Target, a DUF771 domain-containing protein from Lactobacillaceae: MKQTIKFTTEVVIPPDKILIDSSEYEELLSDQLAGRWWNLKEVKQRTGHDANWLKDNILLVPKFRKQLDAENGGPVFYPGISGRDYQFEPVQFGKFLEVWFPVIFKELKSK

Starting nanobody: EVQLVESGGGLVQAGGSLRLSCVASGINIANAGMAWYRQPPGNERDWVATIYLETTEYADSVKGRFTVSRDNAKNTLYLQMNSLEPEDTATYYCWDVSRKIWGQGTLVTVSS

Folding the sequences together gives this model.
Amino acid sequence: MKQTIKFTTEVVIPPDKILIDSSEYEELLSDQLAGRWWNLKEVKQRTGHDANWLKDNILLVPKFRKQLDAENGGPVFYPGISGRDYQFEPVQFGKFLEVWFPVIFKELKSK
Amino acid sequence: EVQLVESGGGLVQAGGSLRLSCVASGINIANAGMAWYRQPPGNERDWVATIYLETTEYADSVKGRFTVSRDNAKNTLYLQMNSLEPEDTATYYCWDVSRKIWGQGTLVTVSS
Repeated sequence: MKQTIKFTTEVVIPPDKILIDSSEYEELLSDQLAGRWWNLKEVKQRTGHDANWLKDNILLVPKFRKQLDAENGGPVFYPGISGRDYQFEPVQFGKFLEVWFPVIFKELKSK
Repeated sequence: EVQLVESGGGLVQAGGSLRLSCVASGINIANAGMAWYRQPPGNERDWVATIYLETTEYADSVKGRFTVSRDNAKNTLYLQMNSLEPEDTATYYCWDVSRKIWGQGTLVTVSS
């Protein structure tokens, strides 16, 4: 007999991903000094959302940017005019997504 | 072991106010994504508010009336509820987003 626990937000992308299994998550946590950051392509592959979606719903939303911007100590390097790509620190950015995706998707559904 | 214990619920008349508390142990809430949910009688749990670091967000139904905050020294999450309406009647739960841990809940009843 299967037991189920219903999660009331419709926003959590399948309970076993945004591309962080428990073992991969534990590896990222233990690798504090790796400095390996994701680019937008890797974020798209892990989250299923393209750059425009990420910008519209997360990266360029002022309240999120304040927390995310590396200039404020956050996990996202915003490239500005330099022609460089976005860079994402995977542990902190992954935790941000875990916390805020349920909220973001609930707001999108209610539109 | 991680525990979340809510308190401060009770019976209040419409237009009144309550402050709920959620005392956490076994985690440091300063670095945790924390949320409040509520479950109206006979219904599923509904999201109320989330706080992570310096950012807060609220369900539209409570925006402007409810405020989530925390006291890091007491490791306690708060929900200040103002201008309460009968539709706010529910069991309110504290939630640690990353660990997926619920508190036991505290019942709020708003009478007409």

The site is a helical surface of the target, where Phe64, Val99, Trp100 and Val103 sit among polar residues including Lys63, Gln67, Lys95, Glu98 and Glu107. The nanobody meets it mainly through CDR2 and CDR3, with help from framework Trp47. Numbering is sequential along each chain, not an antibody scheme. Every structure and binding outcome here is computed, and none has been measured. Each round is built on and compared with the working design, the best so far.

Round one changes CDR1 glycine 33 to aspartate, which is predicted to reduce affinity sharply. The glycine only grazes the target's Val99, and the variant has no reliable pose. A carboxylate may be both too bulky and too polar beside that valine.

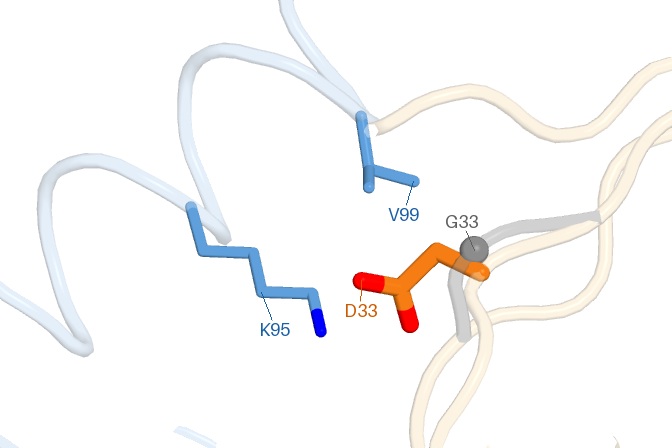
Glycine 33 to aspartate, overlaid on the earlier pose near target Lys95 and Val99, with the old residue gray, the new orange and the target's blue. Throughout, dashed lines are the polar contacts of just the one model drawn; some don't hold up in repeat predictions, and the text doesn't count them.

Round two, threonine 56 to valine in CDR2, makes the modelled interaction neither stronger nor weaker. Both side chains just brush the target's Trp100, so the hydroxyl seems to matter little. Threonine stays.

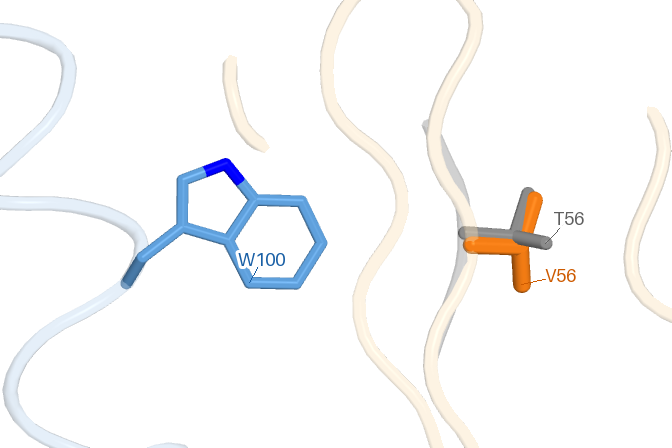
Threonine 56 to valine beside target Trp100.

After glycine 33 to alanine in round three, predicted binding is reduced. No dependable pose emerges. Since even a methyl group hurts, the likely issue is tight space near the target's Val99, or a backbone shape that needs glycine.

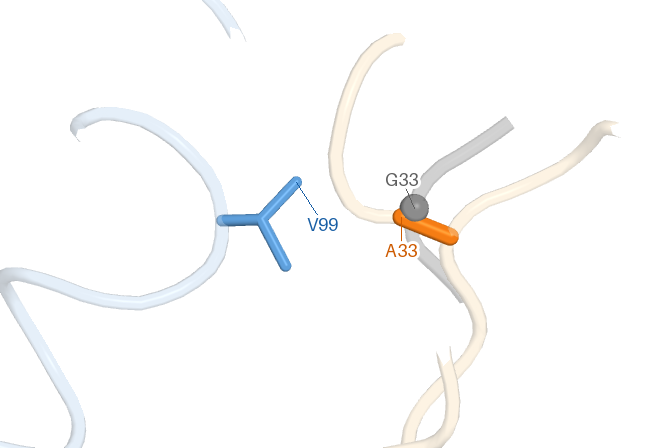
Glycine 33 to alanine beside target Val99.

Round four's variant, threonine 50 to alanine in CDR2, is strongly disfavored in the prediction. The threonine rests against the target's Trp100, and alanine yields no trustworthy pose. Trimming the side chain probably removes support for that ring.

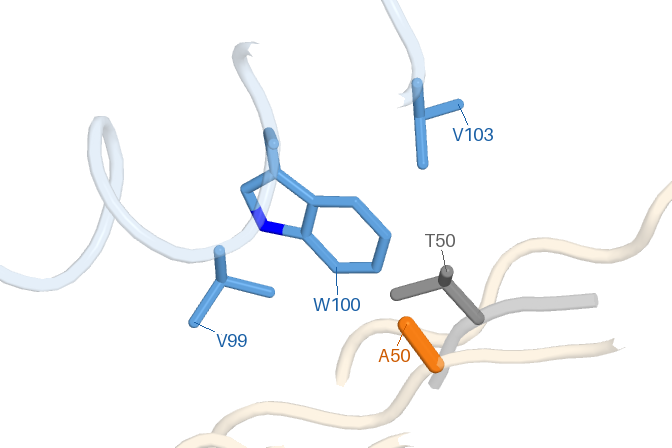
Threonine 50 to alanine near target Val99, Trp100 and Val103.

In round five, lysine 100 to isoleucine in CDR3 lowers predicted affinity. The lysine has only marginal contact with the target's Glu98, and the variant's placement is uncertain. Contacts explain little here, though a positive charge may help near that acid.

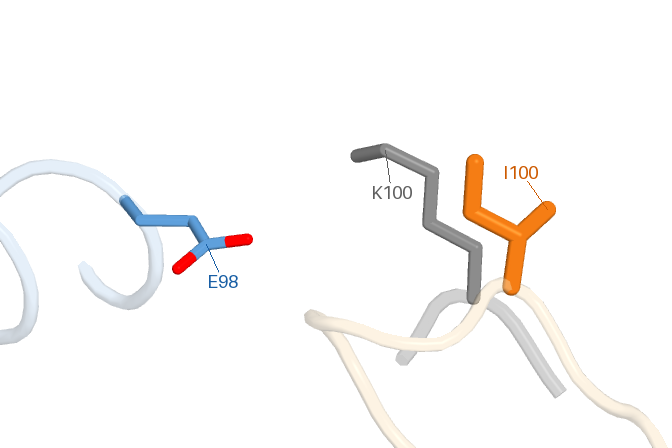
Lysine 100 to isoleucine beside target Glu98.

Round six, tyrosine 52 to glutamate in CDR2, leaves the computed interaction about as strong as before. The tyrosine lies against the target's Lys95, Val99 and Trp100. Glutamate gives up Lys95, keeps the other two, and hydrogen bonds to target Gln67 and Trp100. Binder Thr50 and Glu57 also reach target Val103 and Glu107, respectively, while binder Asn31 loses its backbone hydrogen bond to Lys95. Gains and losses apparently cancel, and tyrosine stays.

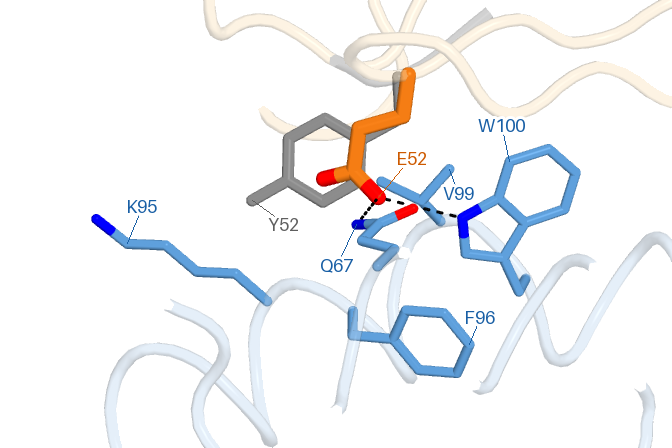
Tyrosine 52 to glutamate among target Gln67, Lys95, Val99 and Trp100.

Following glutamate 57 to lysine in round seven, predicted binding falls steeply. This CDR2 glutamate forms a salt bridge with the target's Lys63 and touches Trp100 and Val103, though it also lies near the like-charged Glu107. Lysine gives no reliable pose, perhaps because a long cation crowds and repels Lys63.

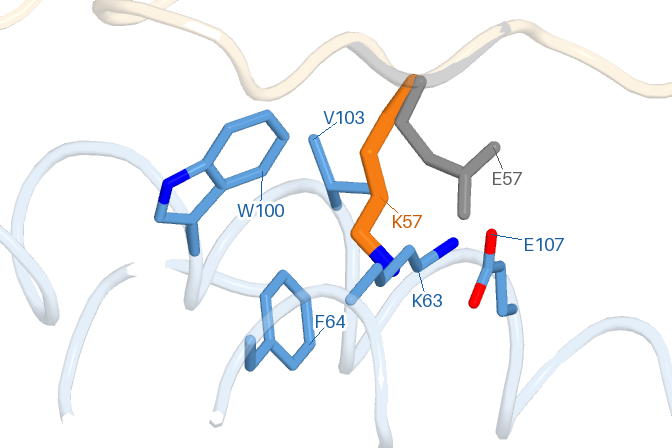
Glutamate 57 to lysine, overlaid on the earlier pose near target Lys63, Trp100 and Glu107.

With serine 98 to phenylalanine in round eight, the modelled association is favored over the working design. The CDR3 serine hydrogen bonds to the target's Glu98, whereas the ring lies across Lys95, Glu98 and Val99. Lysine and glutamate have nonpolar stems, and covering these and the valine plausibly outweighs losing both the serine's bond and binder Asn31's bond to Lys95. Phe98 is carried forward.

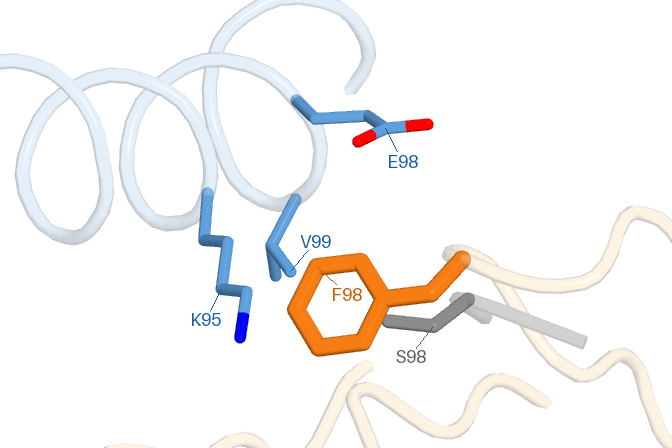
Serine 98 to phenylalanine against target Lys95, Glu98 and Val99.

Round nine combines glycine 33 to threonine, threonine 55 to alanine and phenylalanine 98 to glutamine, and greatly reduces predicted affinity. No pose can be trusted. The set fills position 33, removes the new ring, and strips a CDR2 side chain that contacts the target's Phe64 and Trp100 and hydrogen bonds to Gln67. Any of these could contribute.

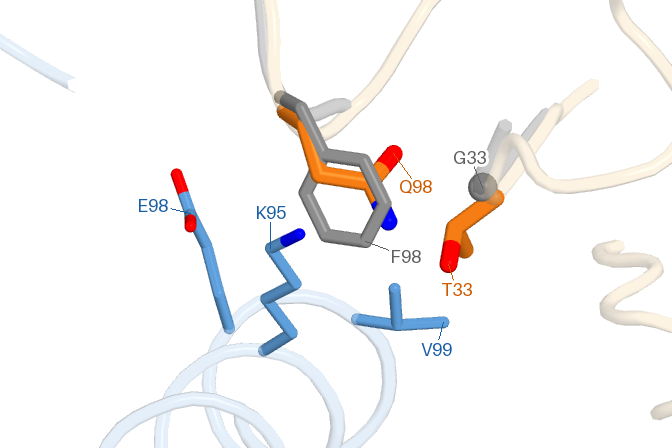
Phenylalanine 98 to glutamine and glycine 33 to threonine, overlaid on the earlier pose near target Lys95, Glu98 and Val99.

In round ten, tyrosine 52 to glutamine makes the predicted interaction stronger. Like glutamate, it trades contact with the target's Lys95 for hydrogen bonds to Gln67 and Trp100, while still touching Val99 and Trp100. Binder Thr50 again gains target Val103, and binder Glu57 gains Glu107. A neutral amide may be easier to bury than a carboxylate, although glutamate was tried before Phe98 arrived, so the comparison is imperfect. Gln52 joins the working design.

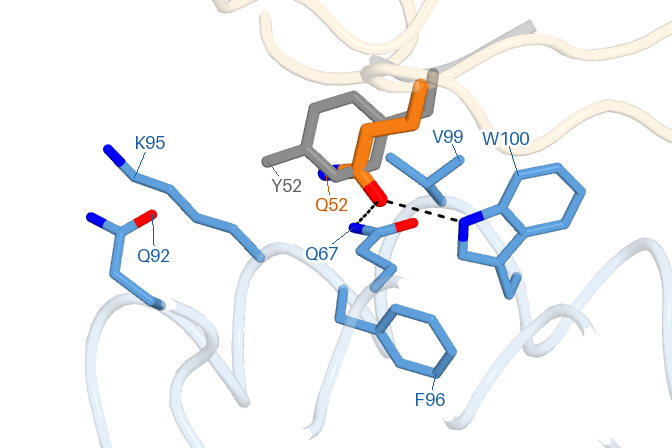
Tyrosine 52 to glutamine among target Gln67, Lys95, Val99 and Trp100.

After round eleven's leucine 53 to phenylalanine, glutamate 57 to alanine and arginine 99 to asparagine, computed binding is enhanced. Binder residue 53 leans on the target's Gln67 either way, and binder residue 99 has no lasting contact in either form. Ala57 retains only target Trp100, shedding the Lys63 salt bridge along with the like-charge approach to Glu107. Relief of that repulsion could help, but no single mutation can take the credit. All three are kept.

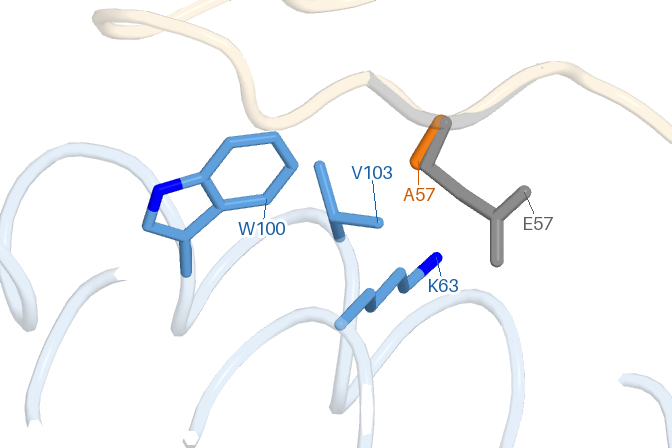
Glutamate 57 to alanine near target Lys63, Trp100 and Val103, with the old binder overlaid on the new pose.

Round twelve's CDR2 variant, with phenylalanine 53 to threonine, glutamate 54 to tyrosine and tyrosine 58 to aspartate, is heavily disfavored in the model. Thr53 adds a hydrogen bond to the target's Gln67, and Tyr54 settles against Lys66 and Gln67, where glutamate only skimmed Lys66. Meanwhile, position 58 loses its faint contact with target Glu107, and binder Thr56 loses a backbone hydrogen bond to target Lys63. The added acid may repel Glu107, but the contacts don't readily explain so large a drop.

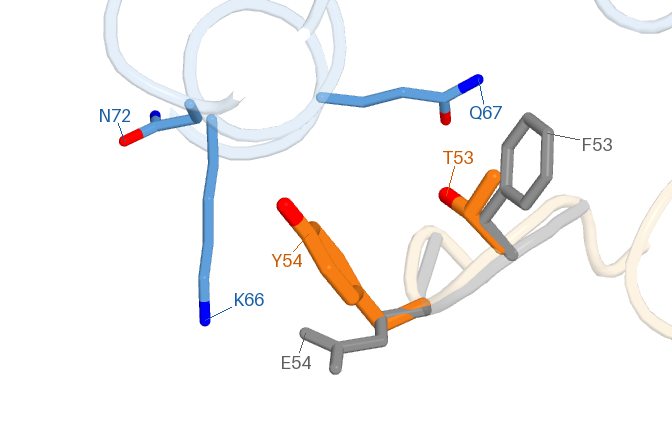
Glutamate 54 to tyrosine and phenylalanine 53 to threonine near target Lys66 and Gln67.

Round thirteen, phenylalanine 98 back to serine, reduces predicted affinity. The hydrogen bond to the target's Glu98 returns, but the ring's coverage of Lys95, Glu98 and Val99 goes. So does a salt bridge that binder Lys100 makes with Glu98 in the working design. This single reversal supports the ring's value in a second background.

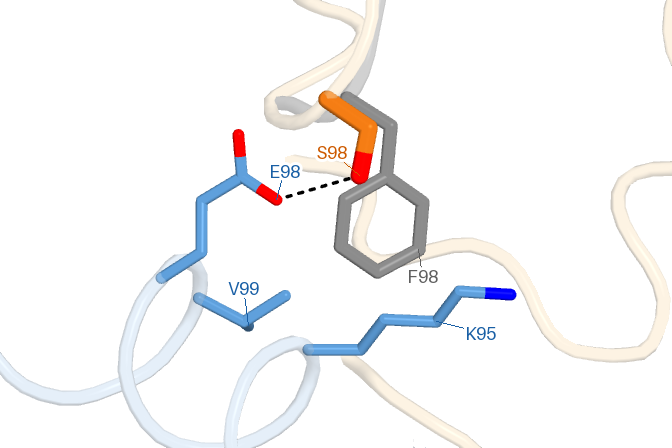
Phenylalanine 98 to serine beside target Lys95, Glu98 and Val99.

In round fourteen, glycine 33 to serine, threonine 50 to tyrosine and alanine 57 to lysine make the modelled interaction much weaker. The variant has no dependable pose. All three enlarge residues facing the target's Val99, Trp100 or Val103, so crowding is plausible, and lysine 57 has already fared badly alone.

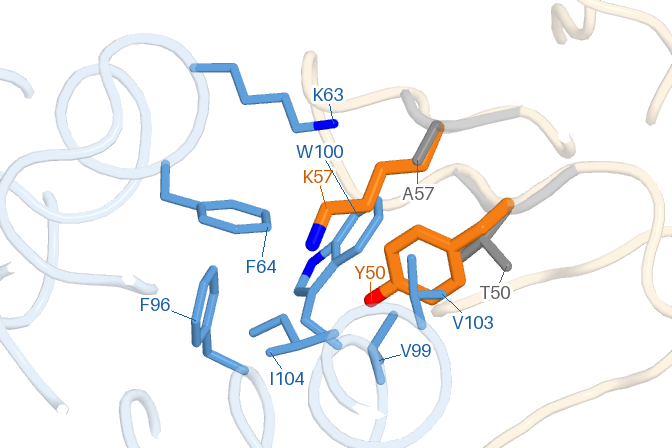
Threonine 50 to tyrosine and alanine 57 to lysine, overlaid on the earlier pose near target Lys63, Trp100 and Val103.

Round fifteen brings alanine 57 to glutamate, valine 97 to isoleucine and phenylalanine 98 to serine, and predicted binding is reduced. Glu57 regains the target's Lys63 and Val103, and Ile97 touches target Glu98 and Val99 just as valine does. In the framework, Tyr37 and Arg45 reach target Ser110, and Trp47 swaps target Lys106 for Leu108. The ring and binder Lys100's salt bridge are lost again. Ser98 alone is unfavorable, and the other mutations don't make up for it.

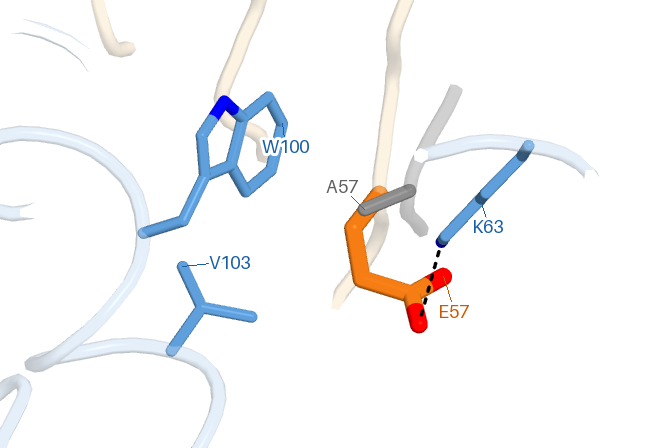
Alanine 57 to glutamate near target Lys63, Trp100 and Val103.

With threonine 50 to tyrosine, threonine 56 to aspartate and alanine 57 to glycine in round sixteen, the computed association is strongly disfavored. No reliable pose remains. Tyrosine may not fit against the target's Trp100 and Val103, while the other mutations could unsettle the stretch of CDR2 whose backbone bonds to target Lys63. Their effects can't be separated.

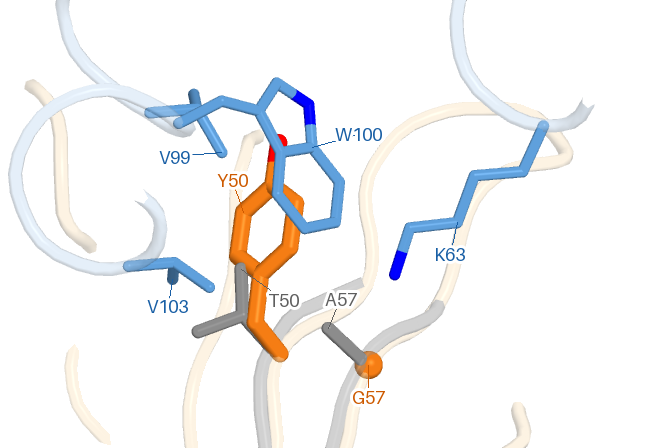
Threonine 50 to tyrosine and alanine 57 to glycine, overlaid on the earlier pose near target Lys63, Trp100 and Val103.

In round seventeen, threonine 55 to tryptophan, alanine 57 to valine and phenylalanine 98 to tyrosine cut predicted affinity sharply. The pose is again uncertain. Binder Thr55 nestles among the target's Lys63, Phe64 and Trp100 while hydrogen bonding to Gln67, so an indole there is a plausible misfit, though it isn't tested alone.

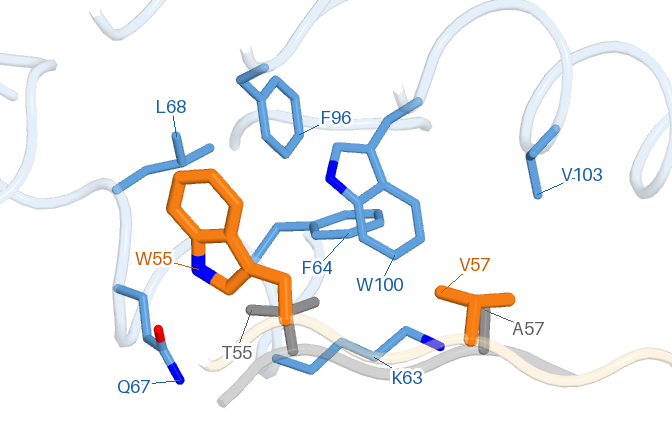
Threonine 55 to tryptophan and alanine 57 to valine near target Lys63, Phe64, Gln67 and Trp100.

The best design overall comes from round eleven and carries Gln52, Phe53, Ala57, Phe98 and Asn99. It has a confidently modelled interface and is predicted to bind far better than the starting nanobody.

Final nanobody: EVQLVESGGGLVQAGGSLRLSCVASGINIANAGMAWYRQPPGNERDWVATIQFETTAYADSVKGRFTVSRDNAKNTLYLQMNSLEPEDTATYYCWDVFNKIWGQGTLVTVSS

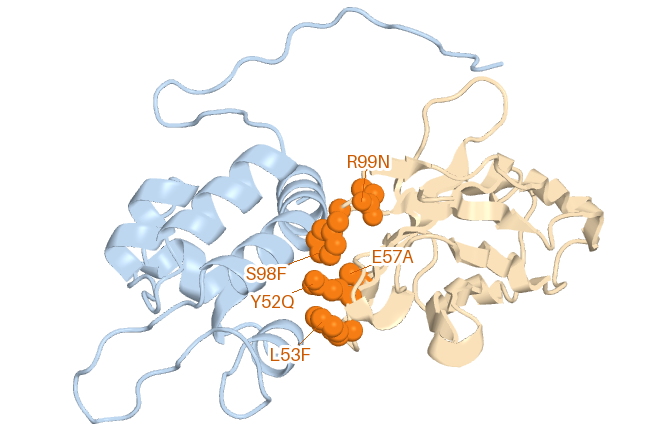
The final complex, with the target pale blue, the binder pale orange and side chains that differ from the start as orange spheres.

For this target, the predictions favor small or medium side chains around its Trp100: binder Thr50, Thr55 and Ala57, with a neutral Gln52 hydrogen bonding to both that ring and the target's Gln67. Binder Thr55 also bonds to Gln67, Phe53 rests against it, and the backbone of residue 56 holds target Lys63. In CDR3, they favor a phenylalanine at 98 across the target's Lys95, Glu98 and Val99, flanked by a nonpolar Val97 and a positive Lys100 paired with Glu98. Framework Trp47 covers target Val103 and Lys106.

They disfavor replacing the binder's Gly33, shrinking Thr50, putting lysine at 57, or swapping Lys100 for isoleucine or Phe98 for serine. Large aromatics at 50 or 55 also look risky, though that evidence comes only from combined mutations.